Shaping a minibinder against GrpE

A lone tryptophan sits near one end of this site on GrpE, a protein from Actinomycetes. Around it, two helices and their connecting loop present a long, largely hydrophobic surface with polar residues along its borders.

Target sequence: MQSEPTGVHQDPEQAGPDRSPEDRVEVALPDRDAVATLEDRLRRALDNLRKRYARELERQRAAEANRVAAAWLLVLDNLDLALDHADADPSTIIEGVRTVRDQALAVLASLGFSRHDEVGVPFDPTRHEVVTVVDDSEAEPGTVVRVLRPGYGTAERQLRPGAVTVAGRRG

Starting minibinder, 79 residues: MKEFAKKYPDLEKFVERMDKIIEKLKKGEDPDEVFEEIVKARDEAYKIIKKSGNSNEMFFFSLYGALTAMKYSEIVANR

Modelled complex:
Amino acid sequence: MQSEPTGVHQDPEQAGPDRSPEDRVEVALPDRDAVATLEDRLRRALDNLRKRYARELERQRAAEANRVAAAWLLVLDNLDLALDHADADPSTIIEGVRTVRDQALAVLASLGFSRHDEVGVPFDPTRHEVVTVVDDSEAEPGTVVRVLRPGYGTAERQLRPGAVTVAGRRG
Amino acid sequence: MKEFAKKYPDLEKFVERMDKIIEKLKKGEDPDEVFEEIVKARDEAYKIIKKSGNSNEMFFFSLYGALTAMKYSEIVANR
Repeated sequence: MQSEPTGVHQDPEQAGPDRSPEDRVEVALPDRDAVATLEDRLRRALDNLRKRYARELERQRAAEANRVAAAWLLVLDNLDLALDHADADPSTIIEGVRTVRDQALAVLASLGFSRHDEVGVPFDPTRHEVVTVVDDSEAEPGTVVRVLRPGYGTAERQLRPGAVTVAGRRG
Repeated sequence: MKEFAKKYPDLEKFVERMDKIIEKLKKGEDPDEVFEEIVKARDEAYKIIKKSGNSNEMFFFSLYGALTAMKYSEIVANR
């Protein structure tokens, strides 16, 4: 009696309805329960991946904000030191203040927020906010005759409009 | 400002050193390491420059420190 000729008896009966090893099985259509299980596993894996990426993105944004803020603490410390030496010559102080203002403008421009303060240009509602109208000026009606507060940015990415006085009617 | 610094050798060295450190940042070196290098360079130069007793030199030194920090923030913000 074949107590252990099982290798020969592992015919179709021992293999069951599956006709081949699982790693070499022909493409069989999974049943409805197997498809639902795979879809659930895939959905959970995608959700986990999305959450991980969101956390990493937030960490990167926080780190970048901290670097910028830390740089501005150093700016403030250096400005405090400069104020401690405000007995410098007036021309040195004025040149220094102008230089800091110009660098601040360059930083804003590099970020896409250029200053605009032109006079003699037509009023542009995408750039300007009218604060005052002056009648009987020499300028054409609708011309910006004074900028009370500069604007920053473009029509698409405006931080604030220029506050302006415009020419009104000629009498 | 760089013309002003030519009158003061220690200040001129500081300005040149800070400019070189900012170039490292522009070339893509680690911003955290560059920031530490900026702070160290400023602190070392402060100890030397304060000995002059010259208010114009100290005012310029302080302002250039601020300008360097502003440049650092610009470069980091644009990465």

The binder's fourth helix lay along this surface, with its Met70 against the target's Trp72, while its third helix ran alongside. A script chose the swaps, and each step was made on, and compared with, the best design so far. All structures and binding changes here were computed by a model, and none was measured.

The first step, M70G, scored below the starting design. The binder's Met70 had nestled among the target's Trp72, Val75, Gln103 and Ala104, whereas glycine only grazed the area. The binder's Glu74 also lost its hold on target Ser110. Removing the side chain probably left a hydrophobic hollow unfilled.

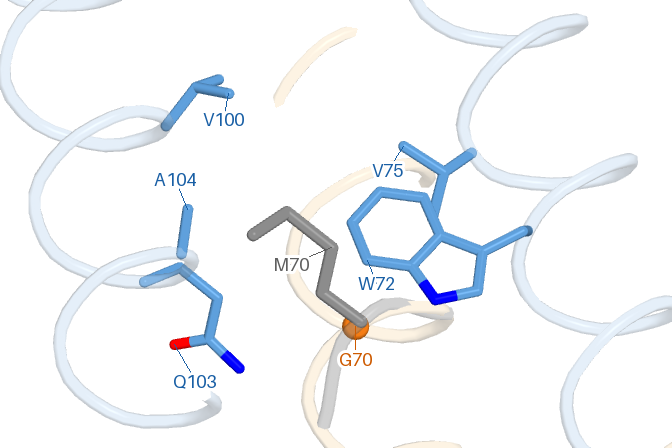
M70G near target Trp72, Val75, Gln103 and Ala104, with the old side chain gray, the new one orange and target residues blue. These views use one predicted model apiece and draw its polar contacts as dashes; a bond that most other predictions lack is treated as absent in the text.

D32T ranked lower. Asp32, on the binder's third helix, had formed a salt bridge with the target's Arg67. Threonine has no charge to offer, and it made no lasting contact with the target.

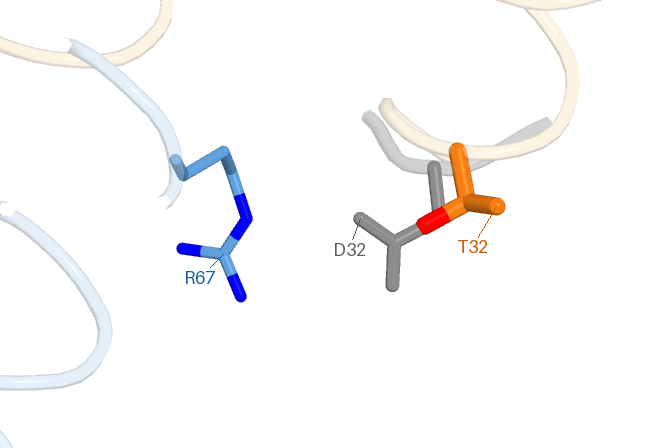
D32T beside target Arg67.

With L63V/G65Y/E74K, the design was far less likely to bind, by the model, which could not place it reliably. The swaps shortened a leucine resting on target Gly96 and Val100, added a ring near target Asn78, and reversed a charge beside target Ser110. Their effects could not be separated.

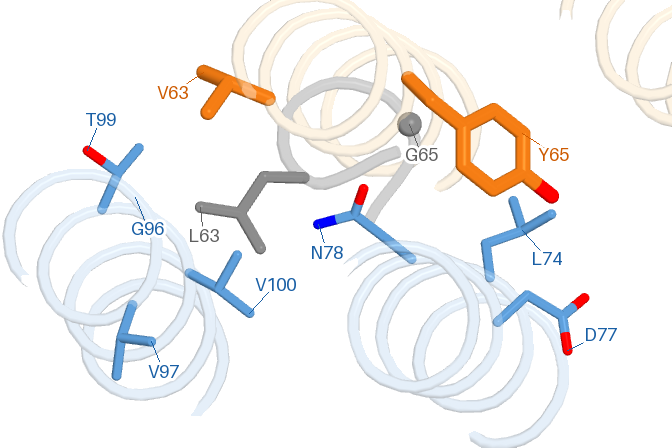
L63V and G65Y near target Leu74, Asn78, Gly96 and Val100.

D32Y scored far below the start. The salt bridge to target Arg67 disappeared, the tyrosine found no stable partner, and the binder's Met1 came off target Thr99.

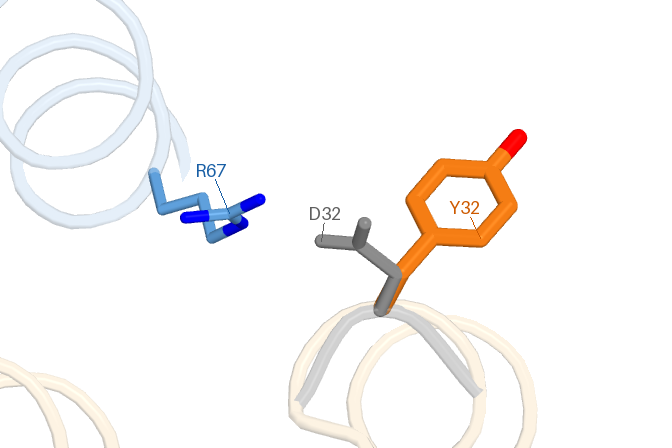
D32Y beside target Arg67.

D32N also ranked far lower, leaving the binding position uncertain. Asparagine has nearly the shape of aspartate but is neutral, so the three replacements together suggested that the negative charge facing target Arg67 was what mattered. The contacts did not explain why threonine cost the least.

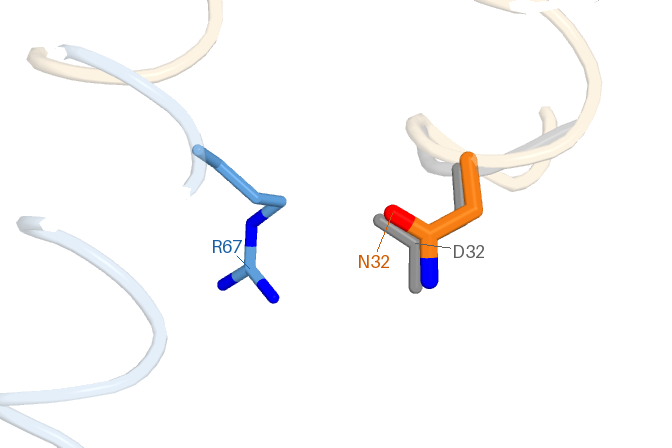
D32N beside target Arg67.

Under F35H, the modelled interface deteriorated sharply and no dependable arrangement emerged. The binder's Phe35 had covered the target's Ala70, Ala71 and Leu74. Histidine is smaller and more polar, and these side chains offer its nitrogens no hydrogen bonds, which may explain the loss.

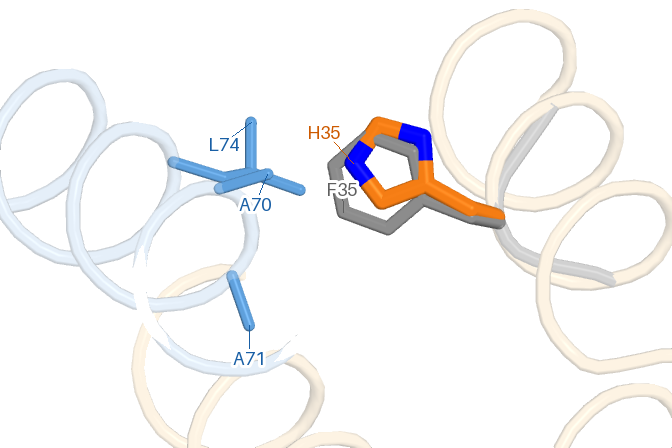
F35H laid onto the earlier design's pose, with target Ala70, Ala71 and Leu74.

Y46K/E74R/N78P scored far below the start, again without a trustworthy placement. In the binder, Tyr46 had leaned on target Leu81, while Glu74 and Asn78 had both hydrogen-bonded to target Ser110. Any of the three swaps could have been responsible.

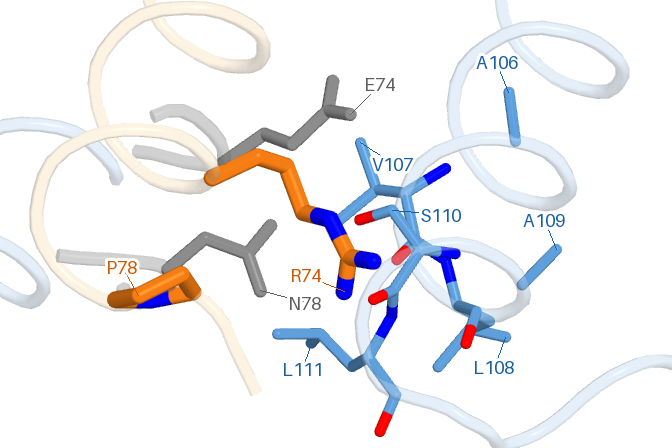
E74R and N78P laid onto the earlier design's pose, near target Val107, Ser110 and Leu111.

R42Q ranked higher and became the best design so far. Arg42, on the binder's third helix, had both pressed against and hydrogen-bonded to the target's Asn78. Glutamine kept just the hydrogen bond. A shorter, neutral amide may serve that partner without bringing a charge close to the neighboring leucines.

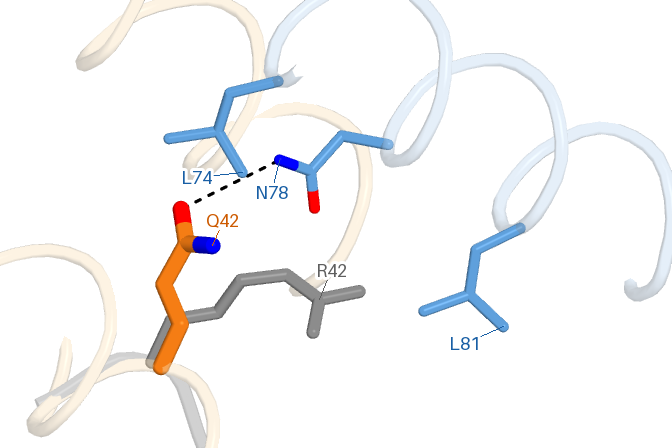
R42Q with target Leu74, Asn78 and Leu81.

L67V scored about level and was not kept. Valine still reached the target's Val100 and Gln103 but no longer Thr99. Elsewhere, the binder's Lys71 picked up target Gln103 while its Gln42 lost the hydrogen bond, so gains and losses may have cancelled.

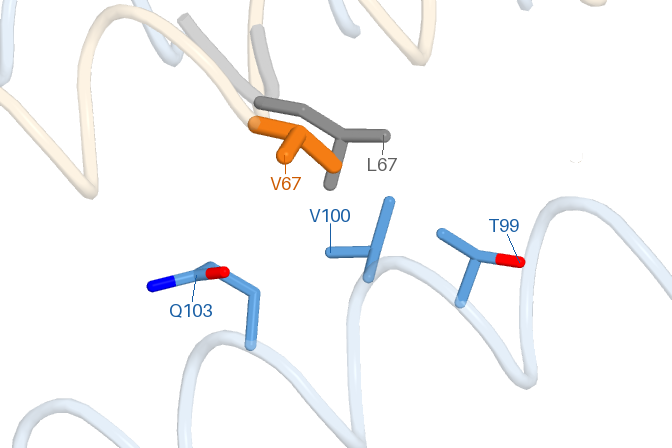
L67V with target Thr99, Val100 and Gln103.

A69T made the design much less likely to bind, by the model, and its position on the target became unclear. The binder's Ala69 had sat against target Leu74 and Val75. That space was probably too tight and too nonpolar for a branched side chain with a hydroxyl.

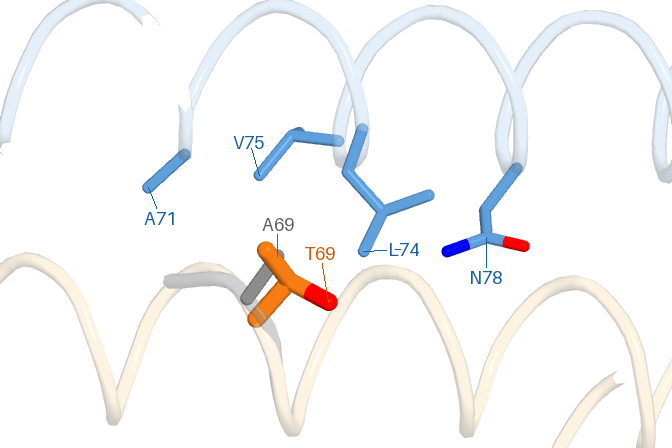
A69T with target Ala71, Leu74, Val75 and Asn78.

The modelled interface improved with L63I, which was carried forward. In the Gln42 design, the binder's Leu63 had rested only on target Gly96. Isoleucine reached Val100 as well, and the binder's Lys71 settled against target Gln103. Branching closer to the backbone seemed to suit the shallow surface around the glycine.

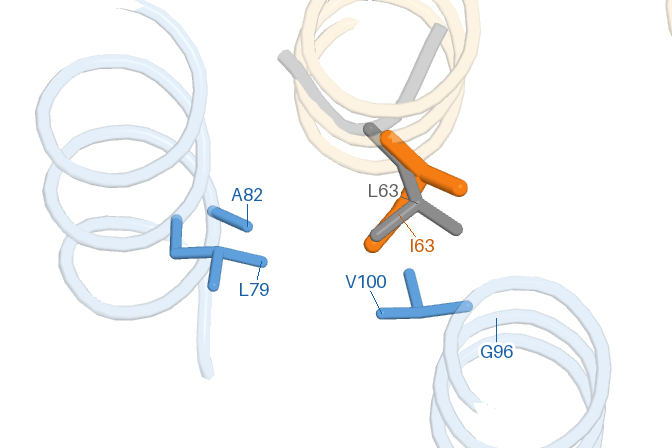
L63I with target Leu79, Ala82, Gly96 and Val100.

L67V/A69G/A77L scored above that design and replaced it. The binder's Ala77 had hardly reached the target's Val68 and Leu111, but leucine packed against both. Val67 kept only target Gln103, Gly69 merely brushed target Leu74 and Val75, and the binder's Ile63 gained target Thr99. The added hydrophobic contact from Leu77 is a plausible cause, though that swap was never tested alone.

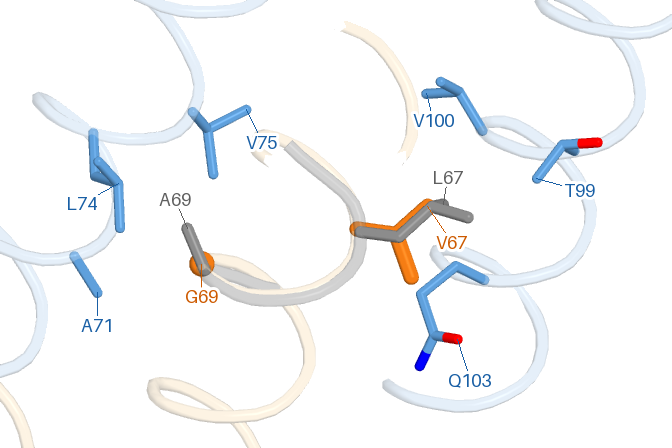
L67V and A69G with target Leu74, Val75, Thr99, Val100 and Gln103.

G65Y ranked far lower. The binder's Gly65 had only skimmed target Leu74 and Asn78, and tyrosine now pressed on the asparagine. Meanwhile the binder's Phe35 lost target Leu74, and its Glu74 traded a hydrogen bond to target Ser110 for one to Gln103. The ring probably disturbed a close fit between the helices.

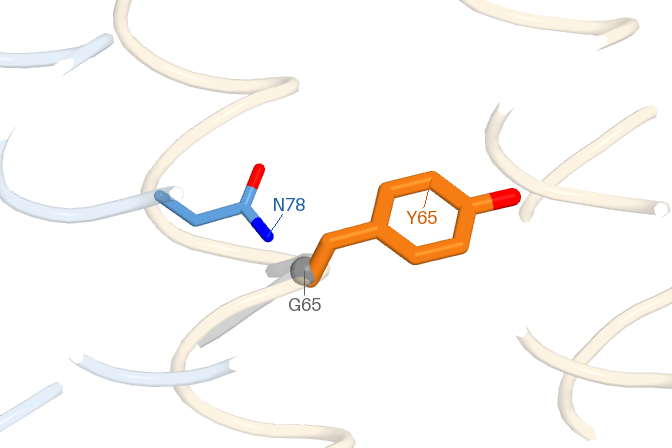
G65Y beside target Asn78.

M58L left the ranking essentially unchanged, so methionine stayed. The binder's Met58 had spanned target Leu81 and His85, while leucine touched only the histidine. Reaching Leu81 from here appeared dispensable, perhaps because other binder residues also covered it.

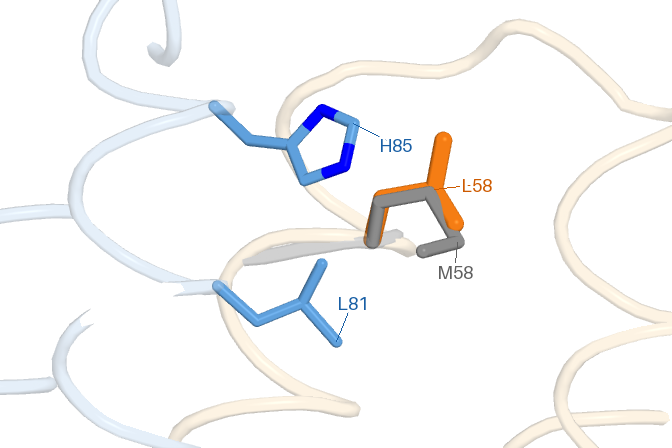
M58L with target Leu81 and His85.

Q42H/I63L/G69A scored below the best design so far. Histidine kept the hydrogen bond to target Asn78 and added packing, Leu63 exchanged target Thr99 for Ala82, and Ala69 regained target Leu74 and Val75. The binder's Ala66 lost target Leu79. Undoing the earlier gain at position 63 may have contributed, but the contacts gave no clear explanation.

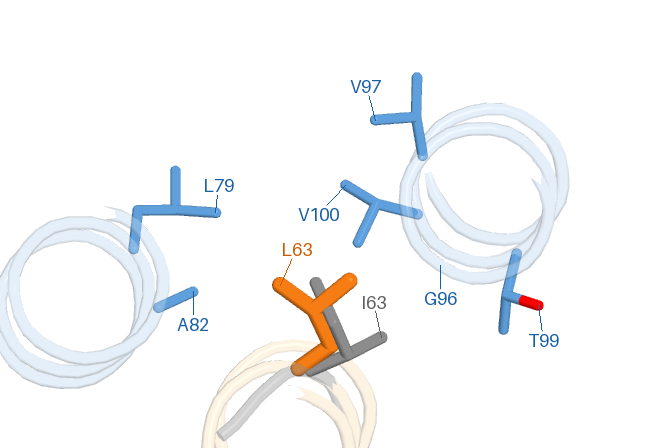
I63L with target Ala82, Gly96, Thr99 and Val100.

With Y46H/F59Q/Y72L, the modelled interface deteriorated greatly. The binder's Phe59 had lain among the target's Ala82, His85, Ala88, Thr92 and Ile93, around the loop. Glutamine hydrogen-bonded to the target backbone there but gave up packing on His85 and Ile93. His46 still met target Leu81, while Leu72 loosened the contact with target Ala71. Losing the phenyl ring was a likely cost, though its share is unknown.

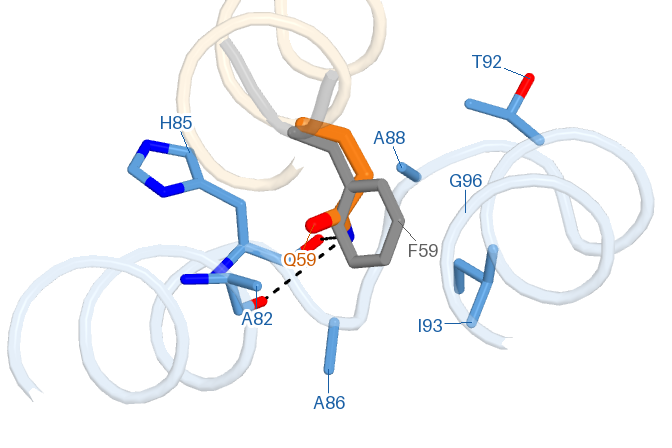
F59Q with target Ala82, His85, Ala88, Thr92 and Ile93.

Q42L/S62R/E74R ranked lower. Leu42 touched target Leu74 in place of hydrogen-bonding to target Asn78. The binder's Arg74 stayed against target Val107 and Ser110 but lost the hydrogen bond to the serine. Arg62 kept the contacts with target Leu81 and Ala82, although the binder's Tyr46 slipped off Leu81. Lost hydrogen bonds, crowding or both could account for the drop.

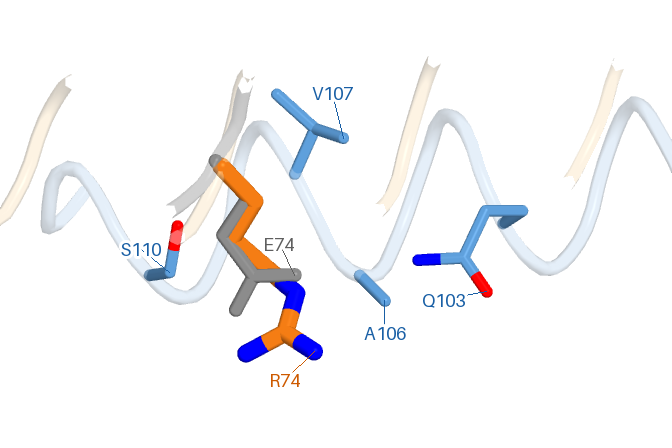
E74R with target Gln103, Ala106, Val107 and Ser110.

G65R made the design less likely to bind, by the model. Arginine reached the target's Asn78 and hydrogen-bonded to it, but the binder's Gln42 lost its own bond there, and its Tyr46 and Phe61 both left target Leu81. As with tyrosine, a large side chain seemed to win a contact by displacing its neighbors.

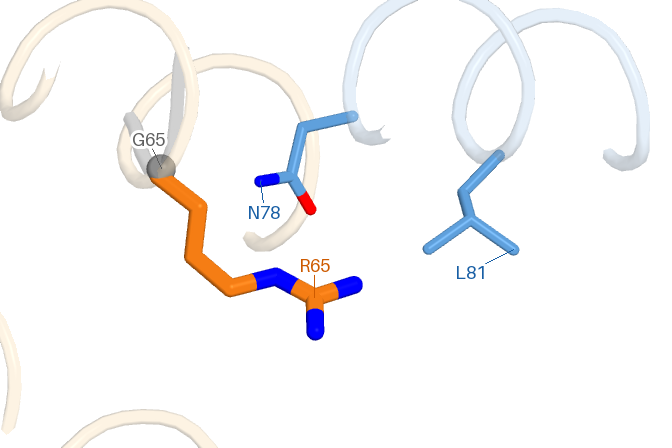
G65R with target Asn78 and Leu81.

The best design overall carried R42Q/L63I/L67V/A69G/A77L. It ranked far higher than the start, and its predicted interface was confident.

Final sequence: MKEFAKKYPDLEKFVERMDKIIEKLKKGEDPDEVFEEIVKAQDEAYKIIKKSGNSNEMFFFSIYGAVTGMKYSEIVLNR

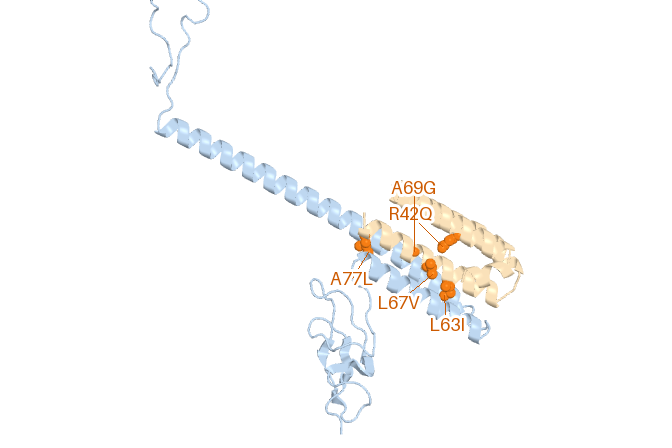
The final complex, with the target pale blue, the binder pale orange and side chains that differ from the start as orange spheres.

The predictions favor a binder that lays hydrophobic side chains along this site: Met70 against target Trp72 and Val75, Phe35 over target Ala70, Ala71 and Leu74, and Ile63 across target Gly96 and Val100. Phe59 by the target's loop and Leu77 on target Val68 and Leu111 fit the same pattern, though their evidence came from combined swaps. Binder positions 58 and 67 tolerated modest hydrophobic changes.

At the borders, the model prefers a negative charge at binder position 32 for target Arg67, and glutamine over arginine at 42 for target Asn78. Keeping Glu74 for target Ser110 looks prudent, although it was never changed alone. The predictions argue against removing that negative charge at 32, making 35 polar, emptying 70, or adding bulk at 65 and 69, where glycine at the former and glycine or alanine at the latter appear to let the helices lie close together.